# Side-chain changes in a nanobody designed against a Methanomicrobiales glutaredoxin family protein

The starting design is a 118-residue nanobody that sits against a helix and neighbouring loops of a glutaredoxin family protein from Methanomicrobiales. All structures and outcomes here are computed: a prediction, not an assay, decides each comparison.

Target sequence: MADTQKLVIYTLEYCPNCELVKDYLNRNDIPFEEKTMATAESLTELRINGVFVNEAPVLRGPGGFLTTRDLFSKGDLQEERIRRCSEGP

Starting design: EVQLQESGGGLVQAGGSLRLSCAASGSIAGFLMFGWYRQAPGKQREVVAVILKNGRKFYVDSVKGRFTISRDNAKNTVYLQMNSLKPEDTAVYYCNVVLVSRVFGDEWGKGTLVTVSS

Predicted structure:
């Protein structure tokens, strides 16, 4: 696996959905960086890429951005979307 | 509770100028980011210009050198000076403030229409 880009998860305090995504990534040995969403730097990164949500988590990777609504459908973690985000086009 | 009021939009010829204002009706002392966004018909909303709490400014590349964001701390107001306007600047311009005091969230204005005729 070429390690030219890494996943970044943008999180907030008291975020159960953030823990679910991180648990999935850890169980599958998928490396990631965690950034606090509520900083000027994180929000600037998200907004210049068209991501205008205030809900965590948001996942950034070679395959683009996944918001909480992309990551969960009826409470189910969308593992295939995460895989594509992590691997790129 | 914060409410944002935009003003200054209108119809202008290409090459012209407009100055947008956004006044906040409550405390924004805990703001993280304050500034302007726009949405053209059929397009996604995009960042135009923002001021961060530390005073740093960000502009989208398409407006650099033409638009200037500034803030009046005494009036809780942010401005967007738009010079050398182009038809592609036609959009509804929205003001937004991000607050991180005790509850993370933001507030949007209702928007002000800017139309640049060719």
């Amino acid at each position: 696996m070429a390690d030219t880009q890494k996943l970044v998860i943008y999180t907030l305090e008291y975020c159960p959905n953030c823990e679910l995504v991180k648990d999935y990534l850890n169980r599958n040995d998928i490396p990631f960086e965690e950034k606090t969403m509520a900083t000027a730097e994180s929000l600037t990164e998200l907004r210049i890429n068209g991501v205008f949500v205030n809900e965590a988590p948001v996942l950034r990777g070679p395959g683009g951005f996944l918001t909480t609504r992309d990551l969960f459908s009826k409470g189910d973690l969308q593992e295939e979307r995460i895989r594509r985000c992590s691997e790129g086009p | 509770e914060v409410q944002l009021q935009e003003s200054g939009g209108g119809l202008v010829q290409a090459g012209g100028s407009l100055r947008l204002s956004c006044a906040a009706s409550g405390s924004i002392a805990g703001f993280l980011m304050f500034g302007w966004y726009r949405q053209a018909p059929g397009k996604q909303r995009e960042v135009v210009a923002v001021i961060l709490k530390n005073g740093r400014k960000f502009y989208v590349d398409s407006v650099k050198g033409r638009f200037t964001i500034s803030r009046d701390n005494a009036k809780n107001t942010v401005y967007l000076q738009m010079n050398s306007l182009k038809p592609e600047d036609t959009a509804v311009y929205y003001c937004n403030v991000v607050l991180v005091s005790r509850v993370f969230g933001d507030e949007w204005g209702k928007g002000t229409l800017v139309t640049v005729s060719s």

Numbering is sequential along each chain. In the binder's CDR1, Leu32 rests on target Ala38, Thr39 and Leu43, and Met33 on target Leu43 and Thr44. In CDR2, Leu52 meets target Ala40 and Phe58 meets target Ile48. In CDR3, Val98 touches target Leu43, while Phe104 spans target Leu12, Met37, Ala38, Leu43 and Asn54.

Target Arg47 forms hydrogen bonds with binder Tyr37 and Asn96 and a salt bridge with binder Asp106, which also hydrogen-bonds to target Asn54. Framework residues Tyr37, Arg45 and Trp108 surround target Phe52.

Each design is compared with the parent, the best design up to that point. Changes are always in the binder.

## 1. L32F and D106N

With L32F and D106N in place, the binder is predicted to fall far short of the parent. No reliable pose emerges, so the new contacts are unknown. Asparagine lacks the charge that pairs Asp106 with target Arg47, and phenylalanine adds bulk beside target Ala38 and Thr39. Either could be responsible.

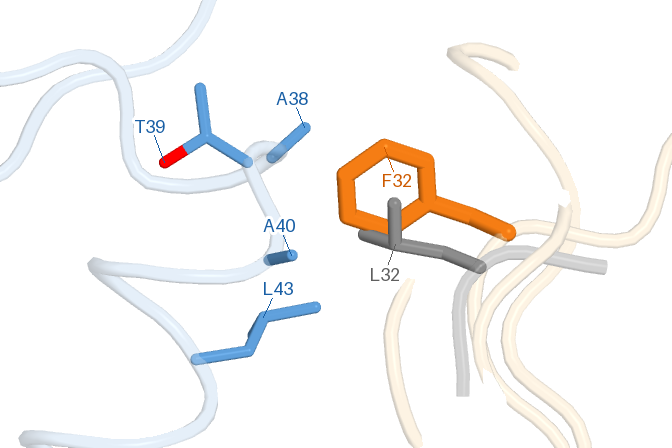
L32F near target Ala38, Thr39, Ala40 and Leu43, with the old side chain gray, the new one orange and target residues blue. Dashes in these pictures mark polar contacts in a single prediction; the discussion ignores those that don't recur across predictions.

## 2. L52I and F104L

When L52I and F104L are introduced, predicted binding improves. Ile52 keeps the contact with target Ala40, which binder Met33 now also reaches. Leu104 gives up target Ala38 but retains Leu12, Met37, Leu43 and Asn54, suggesting that this largely hydrophobic patch needs no aromatic ring. Both changes are carried forward, their contributions unresolved.

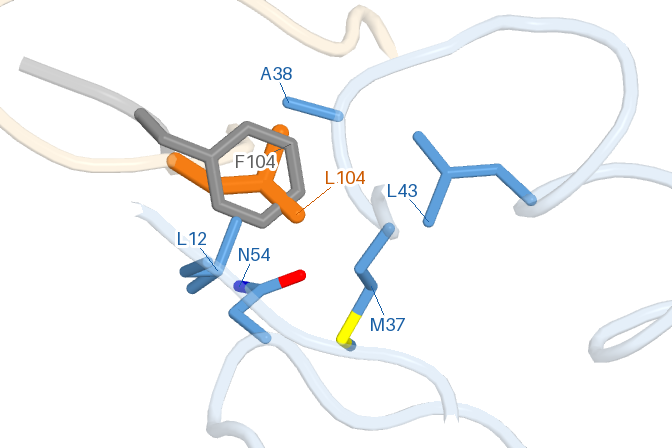
F104L among target Leu12, Met37, Ala38, Leu43 and Asn54.

## 3. L32I and F58M

In the L32I and F58M variant, modelled recognition of the target is poorer. Ile32 adds target Ala38 to its contacts with Thr39 and Ala40, and binder Leu104 also reaches that alanine. Met58, however, trades target Ile48 for Thr44. Losing the hydrophobic pairing of ring and isoleucine may outweigh the gains.

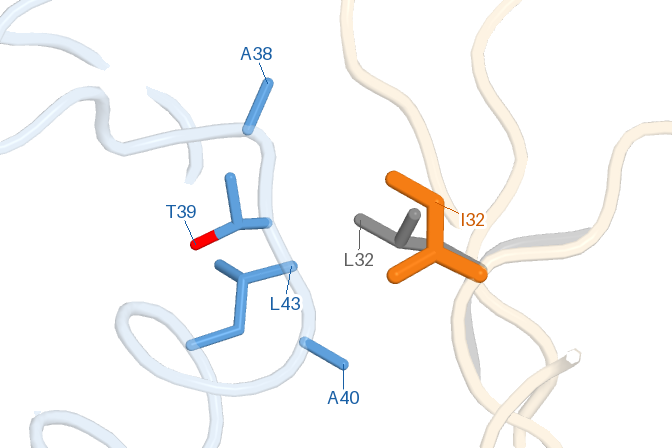
L32I beside target Ala38, Thr39, Ala40 and Leu43.

## 4. L104M and D106F

The prediction for L104M with D106F is severely impaired binding, with no dependable pose. Methionine keeps position 104 hydrophobic, whereas phenylalanine at 106 can form neither the salt bridge to target Arg47 nor the hydrogen bond to target Asn54. That loss is the likelier cause.

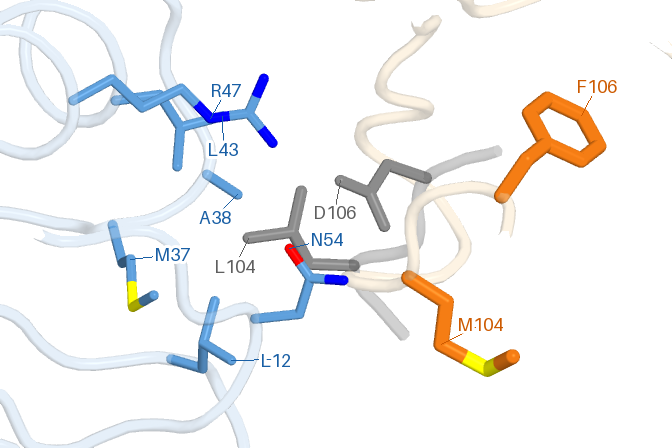
L104M and D106F, laid onto the parent's pose, with target Leu12, Met37, Ala38, Leu43, Arg47 and Asn54.

## 5. M33E and N96W

Together, M33E and N96W are predicted to weaken binding. Glu33 gains a salt bridge to target Arg47 and keeps target Leu43, but leaves Ala40. Trp96 lies against target Asn54 instead of hydrogen-bonding to Arg47. The pose shifts, and binder Tyr37 also loses its hold on the arginine. New contacts, including a hydrogen bond from binder Asn54 to target Thr44, apparently do not compensate.

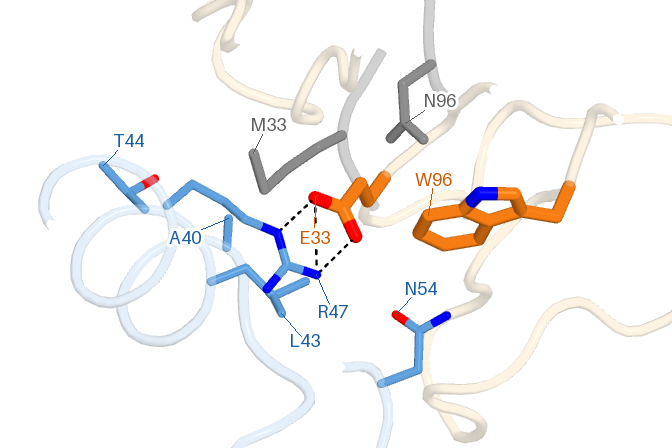
M33E and N96W with target Ala40, Leu43, Thr44, Arg47 and Asn54.

## 6. I52T and G105R

With I52T and G105R, computed binding improves. The smaller, more polar Thr52 still touches target Ala40, and Arg105, like the glycine, only grazes target Asn54. Binder Met33 gains target Arg47 and Leu104 gains target Ala38, so the benefit may be indirect. This design becomes the parent.

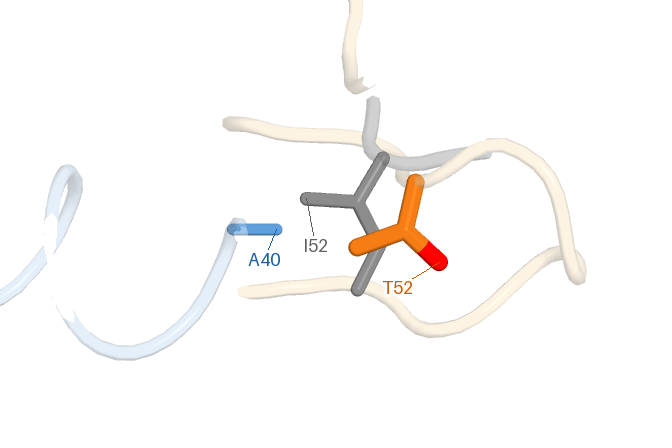
I52T next to target Ala40.

## 7. F58D and D106E

With F58D and D106E in place, the binder is expected to underperform the parent by a wide margin. Asp58 keeps target Thr44 but loses Ile48, a poor partner for a charged group. Glu106 preserves the salt bridge and adds a hydrogen bond to target Asn54. However, binder Leu104 loses target Leu12 and Trp108 loses target Phe52, perhaps because the longer acid displaces its neighbours.

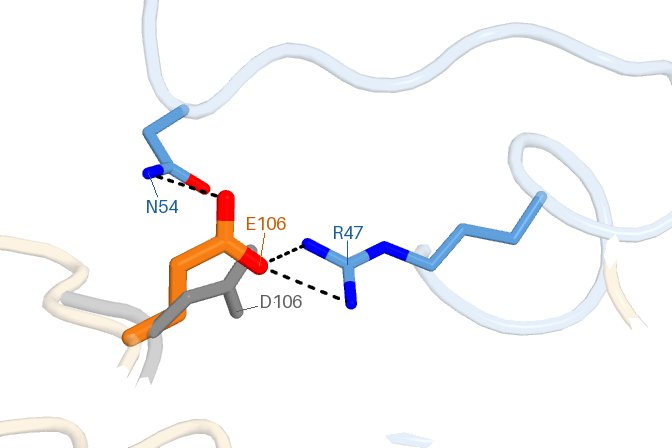
D106E with target Arg47 and Asn54.

## 8. L32I and V98I

When L32I and V98I enter the parent, predicted binding declines. Ile32 adds target Leu43, and Ile98 extends from that leucine to target Arg47, while binder Met33 loses the arginine. Crowding there is possible, but the contacts do not clearly explain the decline.

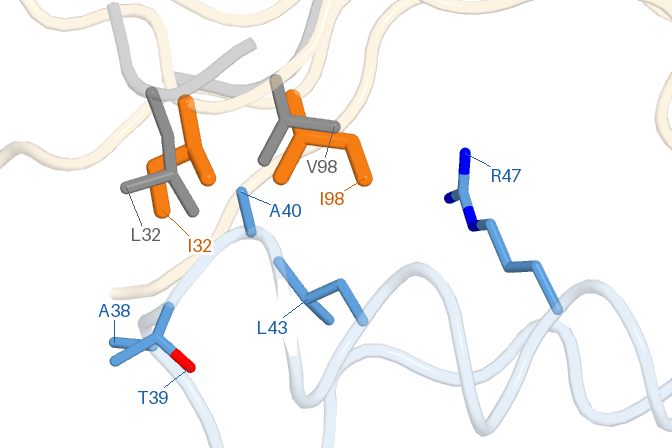
L32I and V98I with target Ala38, Thr39, Ala40, Leu43 and Arg47.

## 9. L32I and V98P

The L32I and V98P variant is predicted to recognize the target less well. Pro98 still touches target Leu43, but Ile32 retains only target Thr39, and binder Leu104 loses target Ala38. Proline restricts the backbone and removes an amide hydrogen, which may disturb how the loops sit.

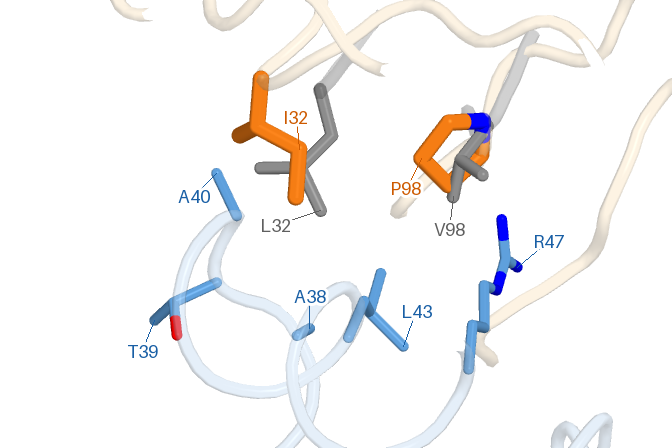
L32I and V98P with target Ala38, Thr39, Ala40, Leu43 and Arg47.

## 10. L104F and D106K

For L104F with D106K, the model returns greatly impaired binding and no trustworthy pose. Phenylalanine at 104 is compatible with the starting interface, so suspicion falls on Lys106, which replaces the acid beside target Arg47 with a like charge.

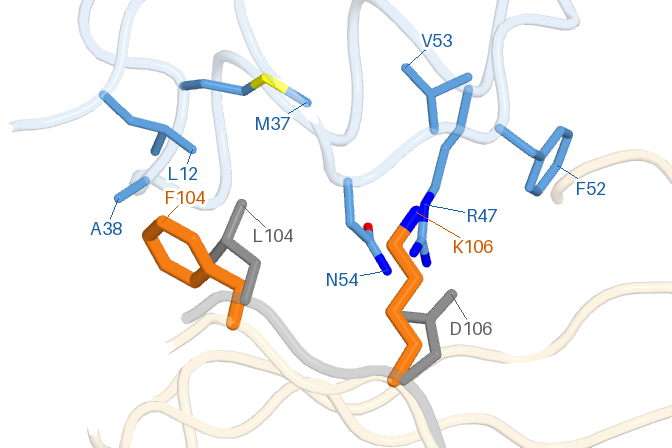
L104F and D106K, laid onto the parent's pose, with target Leu12, Met37, Ala38, Arg47, Phe52, Val53 and Asn54.

## 11. L32K and D106L

In this screen, L32K and D106L are predicted to weaken binding sharply, leaving the pose undetermined. Lysine brings a charge to the uncharged stretch from target Ala38 to Ala40, while leucine removes the counter-charge to target Arg47. Both are plausible liabilities.

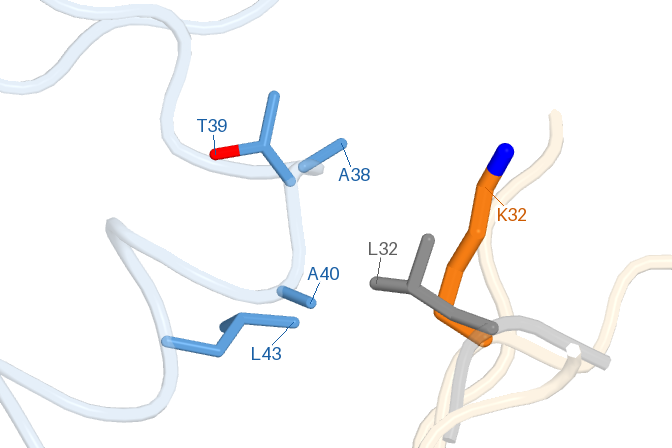
L32K near target Ala38, Thr39, Ala40 and Leu43.

## 12. L32I and N96L

With L32I and N96L, modelled binding weakens greatly. Ile32 holds only target Thr39. Leu96 resembles asparagine in size, but its side chain cannot hydrogen-bond and scarcely reaches target Arg47. Binder Val47 also loses that arginine and Trp108 loses target Phe52, suggesting that Asn96 helps seat the framework.

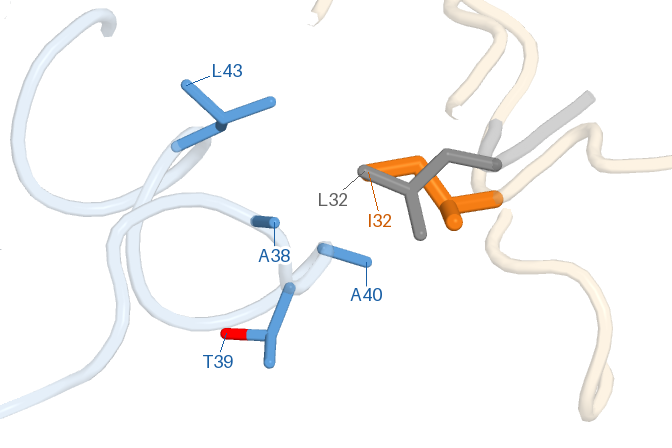
L32I alongside target Ala38, Thr39, Ala40 and Leu43.

## 13. R56N and N96Y

With R56N and N96Y in place, the binder is predicted to lag far behind the parent. Asn56 makes no lasting contact, whereas the parent's Arg56 forms a salt bridge with target Glu41. Tyr96 hydrogen-bonds to target Arg47 and lies against it and Phe52, but binder Tyr37 loses the arginine and Met33 loses target Ala40. The new ring may displace an existing partner instead of adding one.

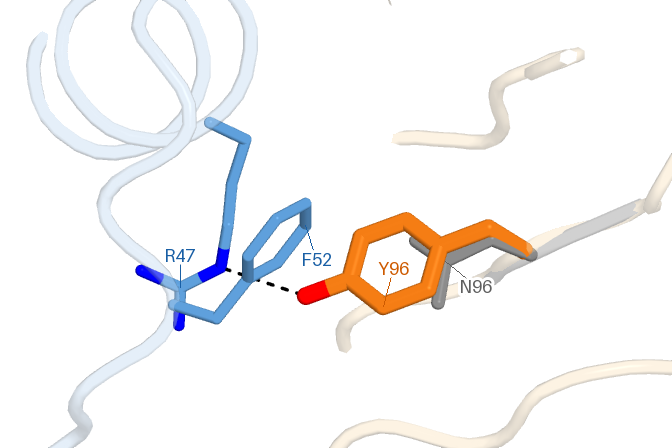
N96Y with target Arg47 and Phe52, the parent laid onto the new pose.

## 14. L32F and D106E

When L32F and D106E are introduced, computed binding declines steeply. Phe32 keeps target Thr39 and Ala40, but both it and binder Leu104 lose target Ala38. Glu106 retains the salt bridge to target Arg47. These modest differences do not fully explain the drop, although both glutamate designs hint that charge alone is insufficient at 106.

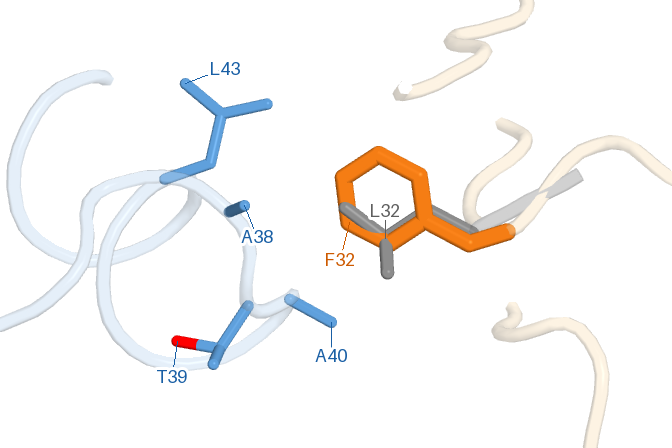
L32F beside target Ala38, Thr39, Ala40 and Leu43.

## 15. L32T and L104Q

In the L32T and L104Q variant, predicted recognition is far poorer. Thr32 touches only target Ala40. Gln104 keeps target Leu43 but abandons Leu12, Met37, Ala38 and Asn54. Polar side chains probably cover this mostly nonpolar surface less well than the leucines do.

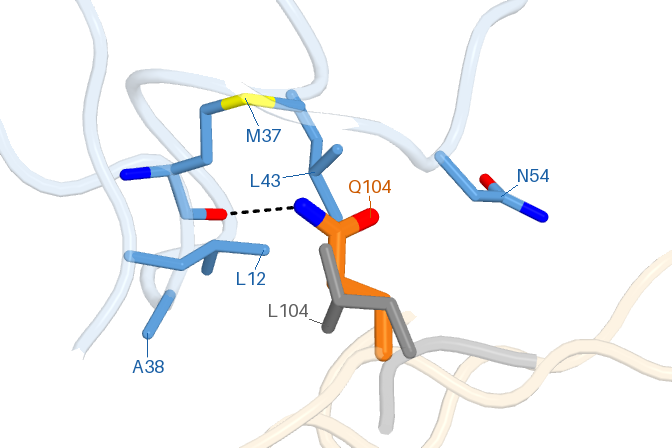
L104Q among target Leu12, Met37, Ala38, Leu43 and Asn54.

## 16. L32Y and N96R

The model's result for L32Y with N96R is heavily impaired binding, without a credible pose. Arg96 replaces a hydrogen-bond partner of target Arg47 with a long, potentially repulsive side chain. Tyrosine may also be too bulky for the space Leu32 occupies.

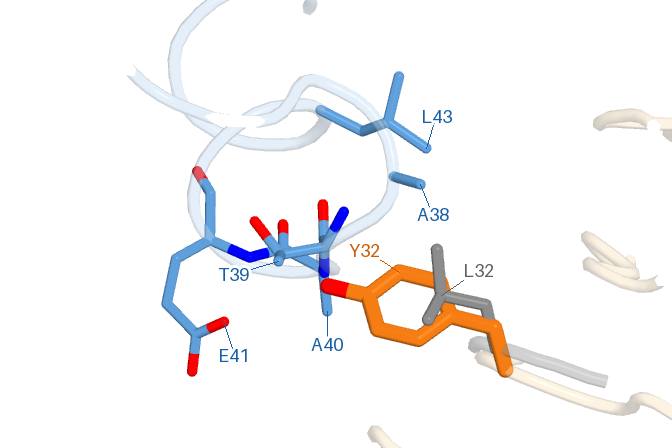
L32Y, laid onto the parent's pose, with target Ala38, Thr39, Ala40, Glu41 and Leu43.

## 17. L32A and D106R

Combined, L32A and D106R are predicted to weaken binding drastically, and no settled pose results. Alanine removes most of the side chain that covers target Ala38 to Ala40. Arg106 would face target Arg47, likely turning attraction into repulsion.

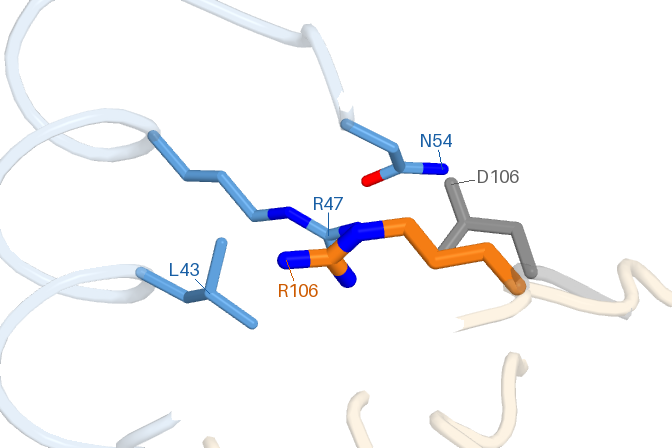
D106R, laid onto the parent's pose, with target Leu43, Arg47 and Asn54.

## 18. R56H and N96Q

With R56H and N96Q, expected binding weakens severely. His56 loses the salt bridge to target Glu41. Gln96 keeps an amide, one carbon further out, yet hardly meets target Arg47. Binder Met33 and Val47 also lose the arginine, and Trp108 loses target Phe52. Side-chain length may matter at 96 as much as polarity.

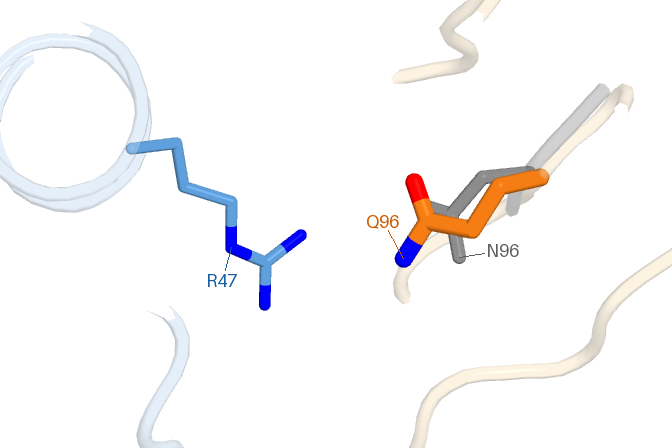
N96Q next to target Arg47.

## 19. L32I and T52P

With L32I and T52P in place, the binder is predicted to outbind the parent. Ile32 keeps target Ala38 and Thr39 but leaves Ala40, which Pro52 only brushes, and binder Arg56 loses its salt bridge to target Glu41. The contacts do not explain the gain. Because the other L32I designs all trail their parents, proline may help by stiffening CDR2, though neither change is tested alone. Both are kept.

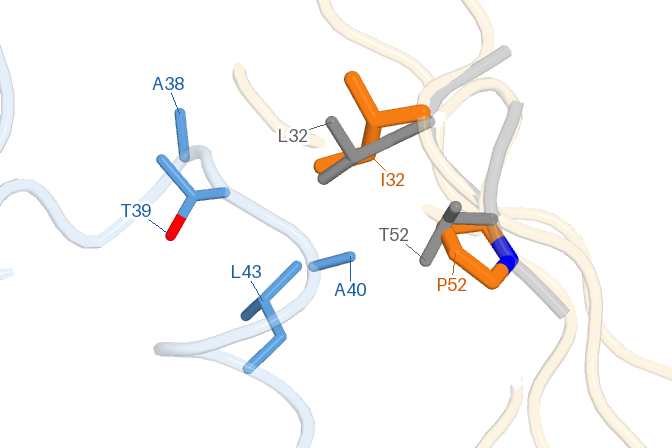
L32I and T52P with target Ala38, Thr39, Ala40 and Leu43.

## What the target wants from a binder

Design 19 is the best overall. It differs from the start by L32I, L52P, F104L and G105R, has a confidently modelled interface, and is predicted to bind far better.

Final design: EVQLQESGGGLVQAGGSLRLSCAASGSIAGFIMFGWYRQAPGKQREVVAVIPKNGRKFYVDSVKGRFTISRDNAKNTVYLQMNSLKPEDTAVYYCNVVLVSRVLRDEWGKGTLVTVSS

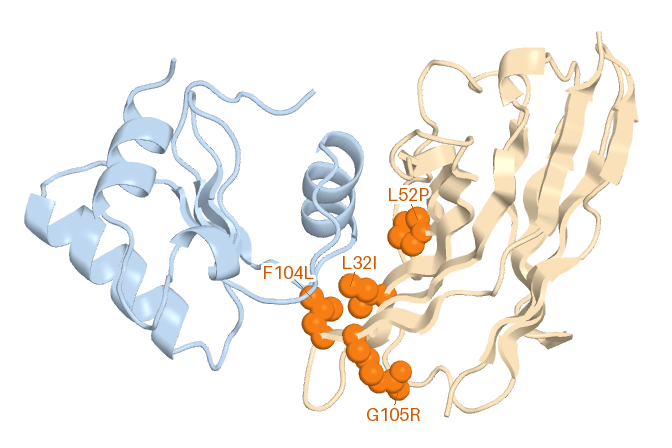
The final complex, with the target pale blue, the binder pale orange and side chains that differ from the start as orange spheres.

The predictions favor short polar partners around target Arg47: binder Asp106 for the salt bridge and Asn96 for a hydrogen bond, supported by Tyr37. Every design that replaces Asp106 or Asn96 fares worse, even with glutamate or glutamine. Changes always come in pairs, so these preferences are inferred from recurring patterns.

Around this centre, the predictions favor hydrophobic side chains: leucine at 104 over target Leu12, Met37, Ala38 and Leu43, isoleucine or leucine at 32 by target Ala38 and Thr39, and Met33 and Val98 on target Leu43. Binder Phe58 covers target Ile48, while Tyr37 and Trp108 cover target Phe52. Position 52 accepts several side chains, including proline, and the salt bridge to target Glu41 appears dispensable.

The predictions argue against positive charge or extra bulk at 96 and 106, aromatic, polar or very small residues at 32, polar replacements at 58 and 104, and new contacts made at the expense of the existing network around target Arg47.